Side-chain replacements in a minibinder against a bAvd-like protein

The target was a bAvd-like domain-containing protein from Gammaproteobacteria.

Target sequence: MNQEDLQIRLKVEEMIHYGYAALRQFPKSEKHVLSAEIRQCMYRILRLVIVCNRRYYKKTTMQDLDSELDLLRSLVRLSKELGFLPFKQYEVWSRHNDQIGRYLGKWMQWMKQEAARRQAVSKGQGR

Starting binder sequence: DNVFGLFSSAEVLRAAREMARIVLAKEKGRPLTEEPTRKELAELLSDPEFMELFRKYLREKAKQ

Modelled complex:
């Protein structure tokens, strides 16, 4: 029933594997600055996906996930602009993030449709 | 050019939060000491107008 749920988690895990490898190339001095910020952001995204899968009412968690993904996009772009991330790796990492965004958008759309159907059923029953 | 290259990442991240405080104080009438939330930073860092203001802010700091 919730195939977008499974897909988005798999894509997030794939993105984290790529991102972790990219972060290893950052200067050692960044371990506690930009690298830490990005790592924290990636793990917050995974945590939000896991929490979202377990909640009945998902709207706030999905909004937080969407916002966190946008923050990651910005930090990855900043890494490229600061010279820590080669353009090719920026493109690959961005493609991972864009794919997660597309799955999240489908999941949010499905949840809106499901909420509307439940509301229509409840309204029909309460006549 | 690429003004970010003139600063450490710590300086850039601190400046981003500083600009976010200024912009949000002006837009929402809140104290300059109020830190932006992660959601607010995500929105602002994705906004081209904010990024241009942020780059201008860094250029001015680089002249000091």
């Amino acid at each position: 029933m919730n195939q977008e749920d499974l897909q988005i988690r798999l894509k997030v895990e794939e993105m984290i594997h790529y991102g972790y490898a990219a972060l290893r190339q950052f200067p050692k001095s960044e371990k506690h600055v930009l690298s830490a910020e990005i790592r924290q952001c990636m793990y917050r995204i995974l945590r939000l996906v896991i929490v979202c899968n377990r909640r009945y009412y998902k709207k706030t968690t999905m909004q937080d996930l969407d916002s966190e993904l946008d923050l990651l996009r910005s930090l990855v772009r900043l890494s490229k602009e600061l010279g820590f991330l080669p353009f090719k790796q920026y493109e690959v990492w961005s493609r991972h993030n864009d794919q997660i965004g597309r799955y999240l958008g489908k999941w949010m759309q499905w949840m809106k449709q499901e909420a509307a159907r439940r509301q229509a059923v409840s309204k029909g029953q309460g006549r | 050019d690429n003004v970010f290259g003139l600063f450490s990442s710590a300086e850039v991240l601190r400046a981003a939060r500083e600009m976010a405080r200024i912009v949000l104080a002006k837009e929402k009438g809140r104290p300059l000491t109020e830190e932006p939330t992660r959601k607010e930073l995500a929105e602002l860092l994705s906004d081209p107008e904010f990024m241009e203001l942020f780059r201008k802010y860094l250029r001015e700091k680089a002249k000091q």

All structures and binding effects described here came from computational predictions of the complex, not from measurements.

The first variant, p.Leu13Val + p.Arg38Lys, was predicted to bind much more weakly than the starting design. In the binder's first helix, Leu13 had rested against target Leu34. In its second, Arg38 had formed a salt bridge with target Glu68 and packed against Leu71 and the like-charged Arg44. No reliable binding arrangement emerged for the variant. Valine has less reach than leucine, and lysine lacks arginine's flat, hydrogen-bonding head, so either change could have mattered.

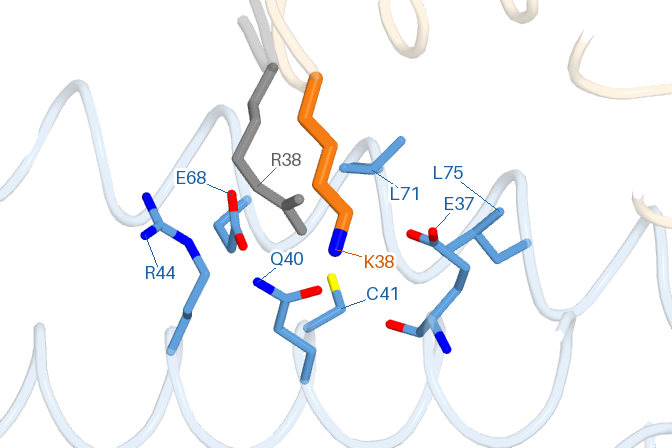
The p.Arg38Lys replacement, overlaid on the earlier pose near target Arg44, Glu68 and Leu71, with the old side chain gray, the new one orange and target residues blue. Throughout, dashed lines are the polar contacts of just the one model drawn; the text goes by what most predictions agree on, which may be fewer bonds.

For p.Phe4Leu + p.Leu45Ile, the predicted effect was severely damaging. Phe4, in the binder's opening loop, had covered target Leu78, Glu81 and Leu82. Leu45, in the second helix, had lain against target Ser74, with a backbone hydrogen bond to Arg77. The complex became too uncertain to trace new contacts, although isoleucine's branch close to the backbone may have fitted that helical site poorly.

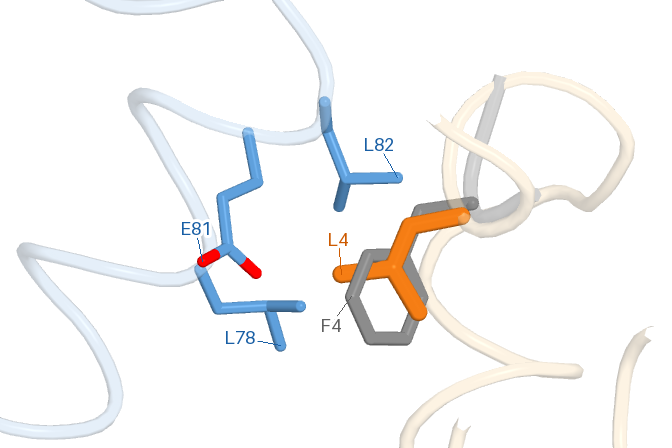
The p.Phe4Leu replacement beside target Leu78, Glu81 and Leu82.

The variant p.Ala10Leu + p.Leu13Tyr was also predicted to bind far more weakly. Both replacements enlarged side chains on the binder's first helix, where Ala10 had grazed target Val33 and Leu13 had met Leu34. Crowding was a possible cause, but there was no dependable model in which to check it.

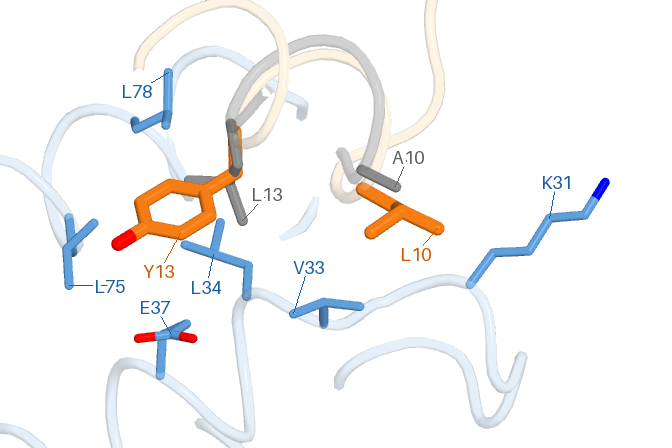
The p.Ala10Leu + p.Leu13Tyr replacements near target Val33 and Leu34.

Combining p.Asn2His + p.Arg38Tyr was predicted to be highly damaging and left the binder's placement unresolved. Binder Asn2, in the opening loop, had hydrogen-bonded to the backbone of target Glu81, and histidine would present its polar atoms differently. Tyrosine at binder position 38 offered packing surface but no positive charge for target Glu68.

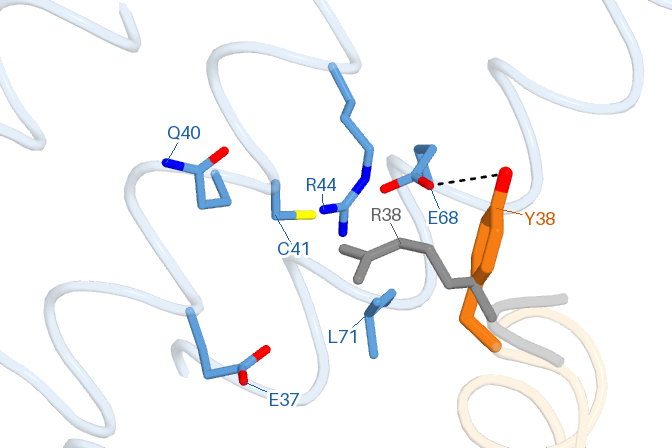
The p.Arg38Tyr replacement among target Arg44, Glu68 and Leu71.

With p.Arg17Val + p.Glu35Asn, the binder was predicted to bind more weakly, though the drop was less severe than in the preceding variants. Arg17, on the first helix, had formed a salt bridge with target Glu37, while the binder's loop residue Glu35 had no lasting partner on the target. The new complex was uncertain. Valine cannot form that bridge, making its loss the more obvious suspect.

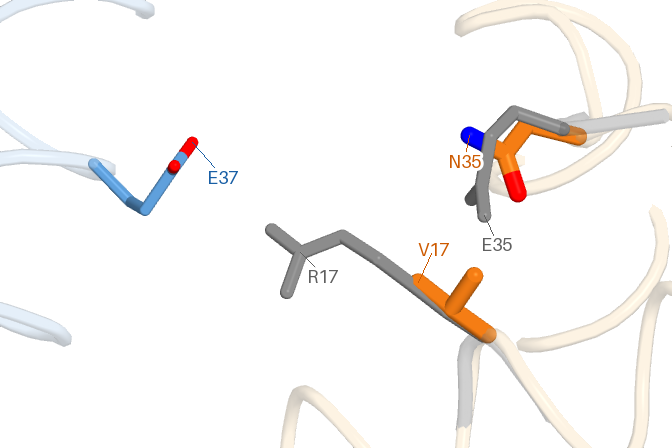
The p.Arg17Val + p.Glu35Asn replacements, shown with target Glu37.

Binding was predicted to be much weaker for p.Ser9Lys + p.Ala42Arg. Ser9, on the binder's first helix, had hydrogen-bonded to target Glu30, and Ala42, on its second, had sat against target Asp70 and Leu71. Positive charges might seem suited to these acidic neighbours, yet no convincing complex formed in the model. Long side chains may not have fitted where such small ones had made contact.

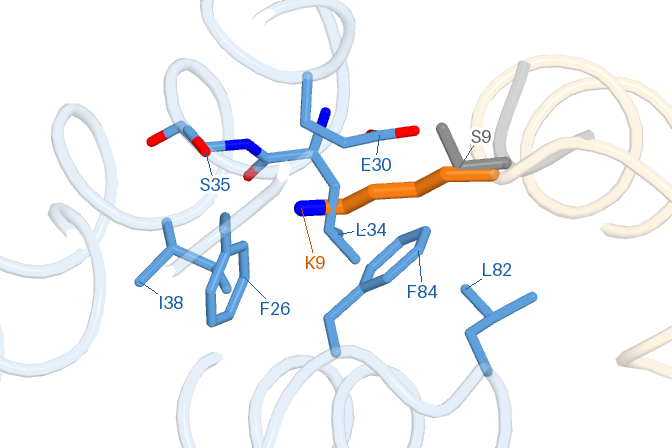
The p.Ser9Lys replacement, overlaid on the earlier pose near target Glu30, Leu34 and Phe84.

The pair p.Arg38Ile + p.Leu41Gly was predicted to be very damaging, with no trustworthy fit to the target. Isoleucine removed the charge that had paired binder position 38 with target Glu68. Binder Leu41 had only brushed target Leu71, but glycine tends to destabilize helices and could have loosened the one carrying both positions.

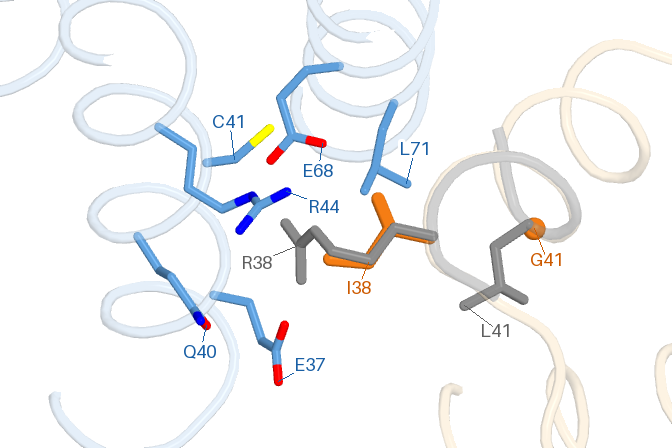
The p.Arg38Ile + p.Leu41Gly replacements, overlaid on the earlier pose near target Arg44, Glu68 and Leu71.

Next, p.Ser9Ile + p.Arg38Asn was predicted to bind far more weakly, and its contacts could not be established. Isoleucine had no hydroxyl to offer target Glu30, and asparagine was too short and too lacking in charge to stand in for arginine at target Glu68. Either loss could have undermined the interface.

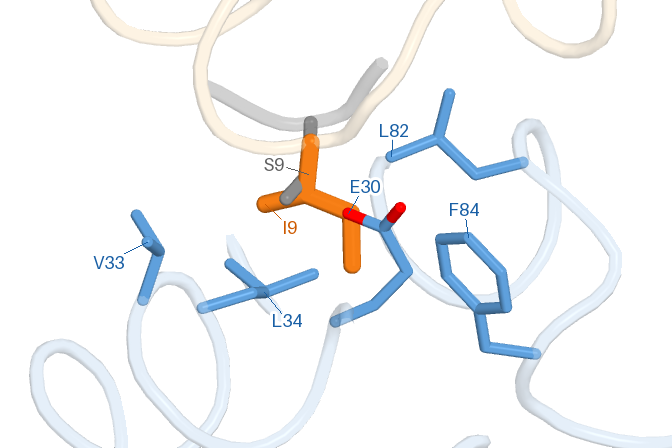
The p.Ser9Ile replacement near target Glu30, Leu34 and Phe84.

The variant p.Phe4Leu + p.Gly5Leu was predicted to bind much more tightly. In the binder's opening loop, Leu4 retained only target Glu81 of the phenylalanine's packing partners. Leu5, however, now packed against target Leu82, where glycine had made no sustained contact. Sharing the patch between neighbouring leucines may have improved the hydrophobic fit, and removing glycine may have steadied the loop. This result also cast more suspicion on p.Leu45Ile in the earlier pairing with p.Phe4Leu. Both leucines were carried forward in the best design so far.

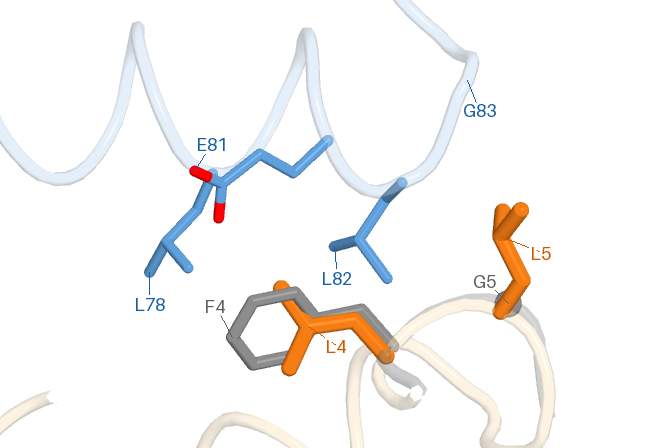
The p.Phe4Leu + p.Gly5Leu replacements beside target Leu78, Glu81 and Leu82.

On that background, p.Arg38Glu + p.Ala42Met was predicted to be severely damaging. Glutamate might have complemented target Arg44, but it would also have faced Glu68 with a like charge. Methionine added bulk where binder Ala42 had nestled against target Ser67, Asp70 and Leu71. Repulsion and crowding were both plausible, though the modelled complex was too doubtful to confirm either.

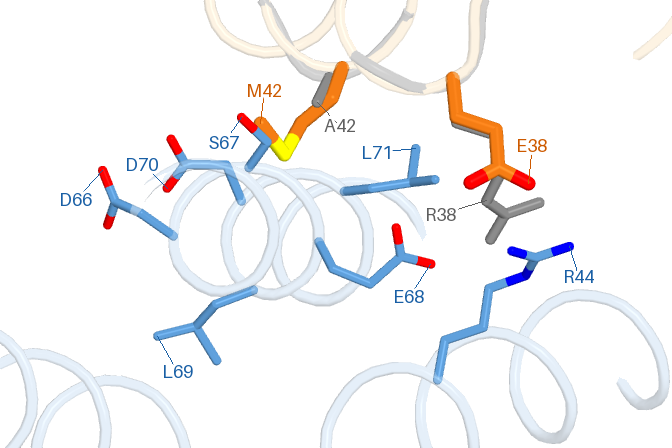
The p.Arg38Glu + p.Ala42Met replacements, overlaid on the earlier pose near target Arg44, Ser67, Glu68, Asp70 and Leu71.

The replacements p.Met19Ala + p.Glu40Asp were predicted to be advantageous. They shortened side chains in the binder's first and second helices, respectively. Neither position made persistent contact with the target before or after, so the contacts did not explain the gain. Both joined the two loop leucines in the best design so far, the basis for subsequent variants.

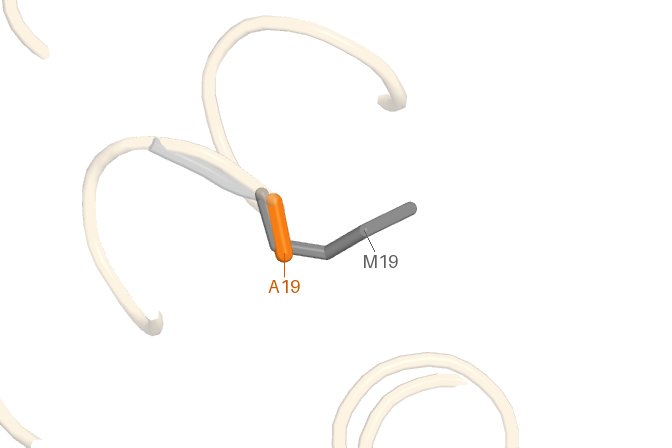
The p.Met19Ala replacement, with no target residue close enough to be drawn.

Against this design, p.Leu5Asn + p.Ser9Lys was predicted to bind far more weakly and could not be placed with confidence. Asparagine put a polar amide where binder Leu5 had met the hydrophobic target Leu82. Binder Ser9 by now packed against target Phe84 as well as bonding to Glu30, which suggested a snug site with little room for lysine.

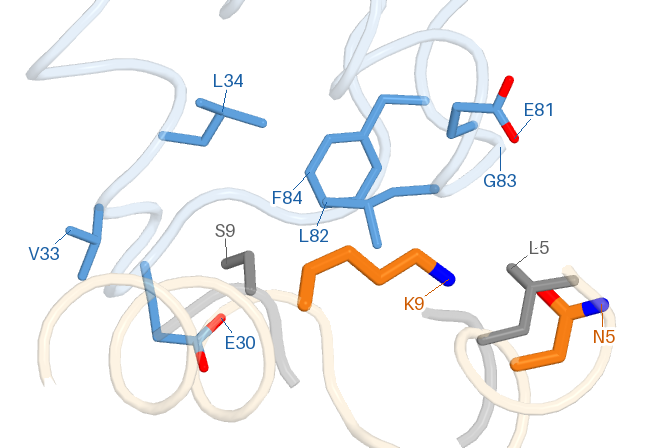
The p.Leu5Asn + p.Ser9Lys replacements near target Glu30, Leu82 and Phe84.

A large loss of binding was predicted for p.Lys39Leu + p.Leu45Ile, again without a credible complex. Binder Lys39, in the second helix, was only skimming target Ser67, whereas Leu45 held its contacts with target Ser74 and Arg77. Isoleucine at position 45 had now accompanied a steep decline with two different partners. That suggested side-chain shape mattered here, although the replacement was never tested alone.

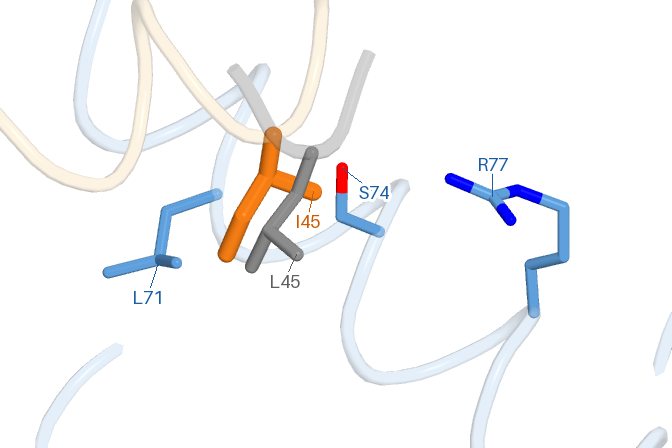
The p.Leu45Ile replacement near target Leu71, Ser74 and Arg77.

The variant p.Ala42Asp + p.Met51Phe was predicted to be strongly damaging. Binder Ala42 had packed against target Ser67 and Leu71, while Met51, in the third helix, had lightly touched target Arg77 and Leu78. The new contacts were indeterminate. Aspartate would have brought extra size and negative charge close to target Glu68 and Asp70, and the rigid phenylalanine ring may have added strain.

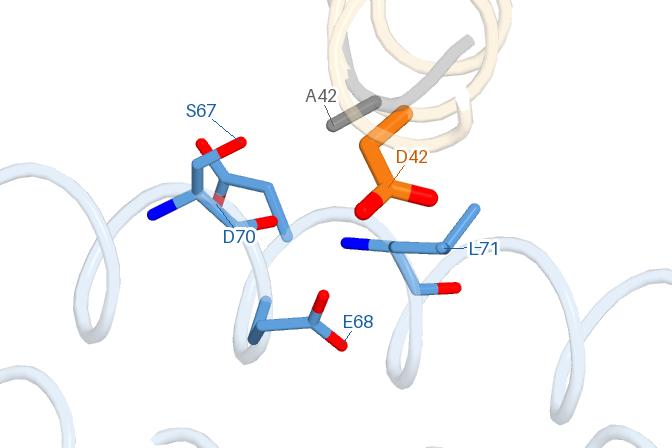
The p.Ala42Asp replacement, overlaid on the earlier pose near target Ser67, Glu68, Asp70 and Leu71.

For p.Phe7Ile + p.Leu41Thr, the prediction was much weaker binding, with no well-defined complex. Binder Phe7, in the opening loop, had only glanced off target Leu82, and Leu41 off target Leu71. Such marginal contacts hardly accounted for the decline. These hydrophobic residues may instead have supported the binder's own fold.

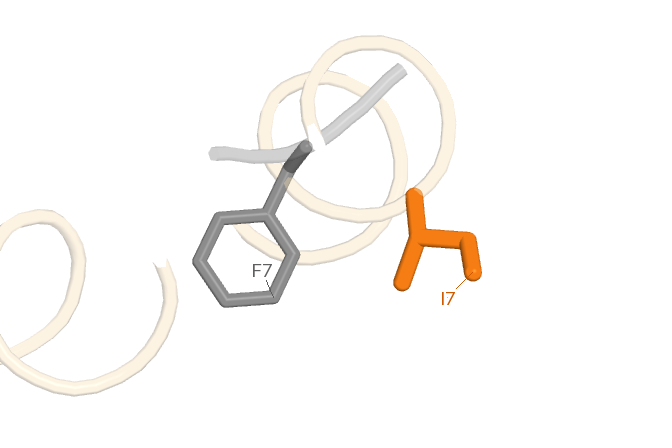
The p.Phe7Ile replacement, overlaid on the earlier pose, with no target residue close enough to be drawn.

Introducing p.Leu4Val + p.Leu45Phe was predicted to be very damaging, and the binder's position became uncertain. Valine shortened the side chain that had reached target Glu81, while phenylalanine put a broad ring where leucine had fitted against target Ser74. Keeping both sites hydrophobic was not enough, presumably because size and shape also counted.

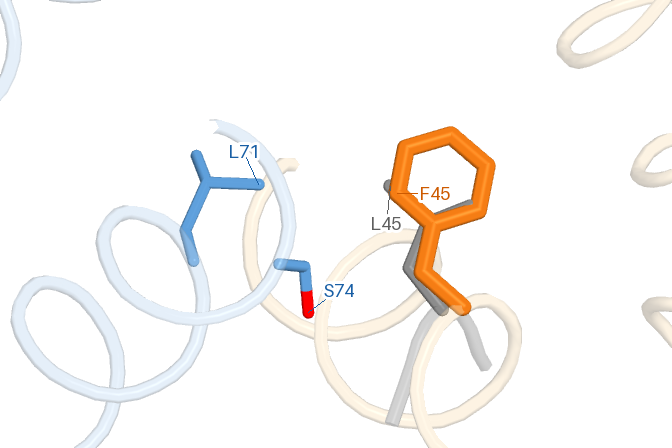
The p.Leu45Phe replacement near target Leu71 and Ser74.

The combination p.Arg38Ser + p.Met51Lys was predicted to bind far more weakly and yielded no reliable interface. Serine could reproduce neither arginine's bridge to target Glu68 nor its reach across Arg44 and Leu71. Lysine at binder position 51 also placed a positive charge near target Arg77, possibly compounding the loss.

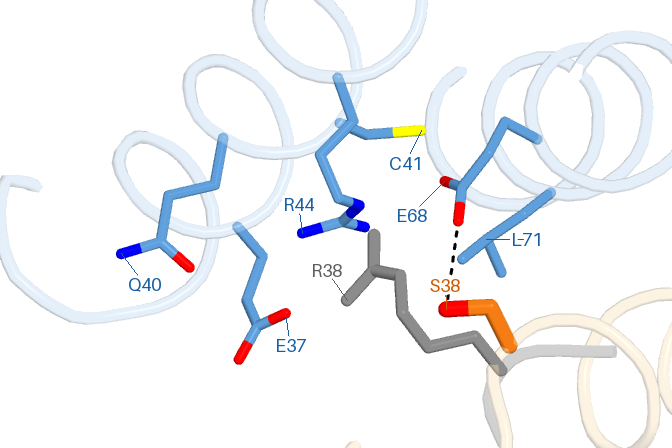
The p.Arg38Ser replacement among target Arg44, Glu68 and Leu71.

With p.Phe7Asp + p.Leu45Arg, the predicted damage was again large. Both replacements exchanged hydrophobic binder residues for charged ones. The model left their contacts unresolved, but aspartate may have disturbed packing around the opening loop, and arginine may have been too long for the site at target Ser74 or repelled by Arg77.

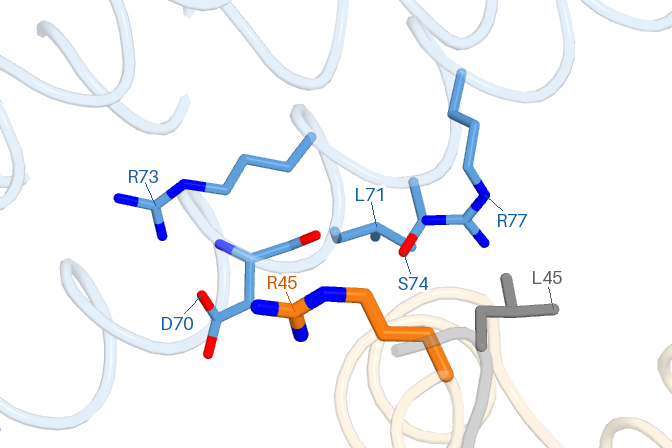
The p.Leu45Arg replacement, overlaid on the earlier pose near target Arg73, Ser74 and Arg77.

The variant p.Leu4Gln + p.Leu5Glu was predicted to bind much more weakly, without a convincing docked arrangement. It made polar both loop residues that had packed against target Glu81 and Leu82. Glutamate also introduced a negative charge near target Glu81, so lost hydrophobic contact and repulsion could both have contributed.

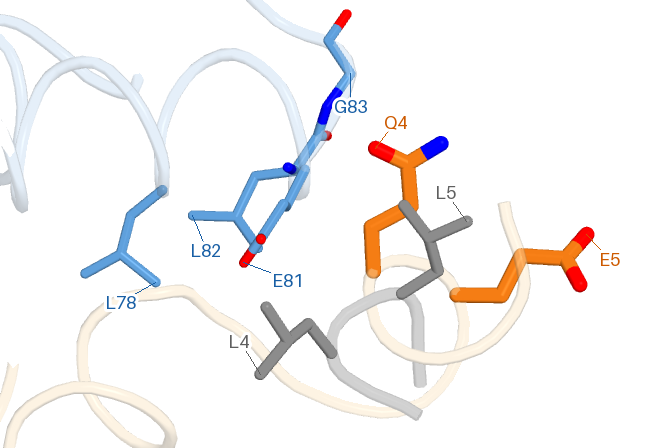
The p.Leu4Gln + p.Leu5Glu replacements, overlaid on the earlier pose near target Leu78, Glu81 and Leu82.

The best design overall carried p.Phe4Leu + p.Gly5Leu + p.Met19Ala + p.Glu40Asp. It was predicted to bind far more tightly than the starting design, and its interface was modelled with confidence.

Final binder sequence: DNVLLLFSSAEVLRAAREAARIVLAKEKGRPLTEEPTRKDLAELLSDPEFMELFRKYLREKAKQ

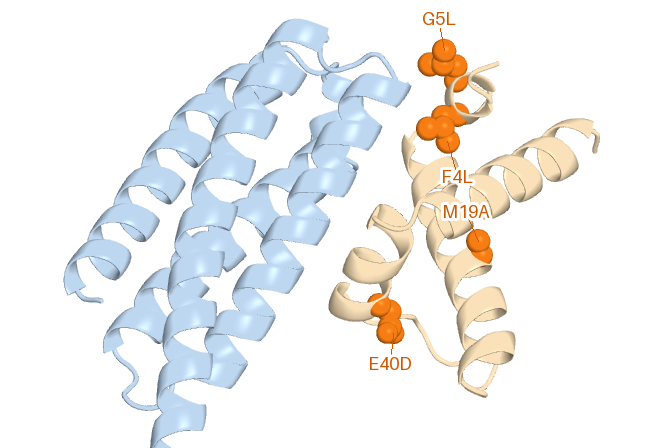
The whole final complex, with the target pale blue, the binder pale orange and the side chains that differ from the start shown as orange spheres.

Because replacements always came in pairs, preferences at single positions remained inferences. In the binder's opening loop, the predictions favored leucines at positions 4 and 5, packed against target Glu81 and Leu82, with Asn2 hydrogen-bonded to the Glu81 backbone. At binder position 9 they favored a small, polar serine that could bond to target Glu30 while fitting against Phe84.

On the binder's second helix, the predictions favored arginine at position 38, bridging to target Glu68 and packing against Leu71 and Arg44 despite the latter's like charge. Every variant that replaced it, even with lysine, fared much worse. They also favored a small alanine at position 42, against target Ser67 and Leu71, and leucine at position 45, against target Ser74 with its backbone bonded to Arg77. Away from the interface, Ala19 and Asp40 were favored as a pair, for reasons that remained unclear.

Overall, the predictions favored avoiding polar side chains at binder positions 4 and 5, larger ones at 9 and 42, and any substitute for Arg38 or Leu45. They also favored leaving the hydrophobic Phe7, Leu13, Leu41 and Met51 in place, even though these were not among the main contacts of the final interface.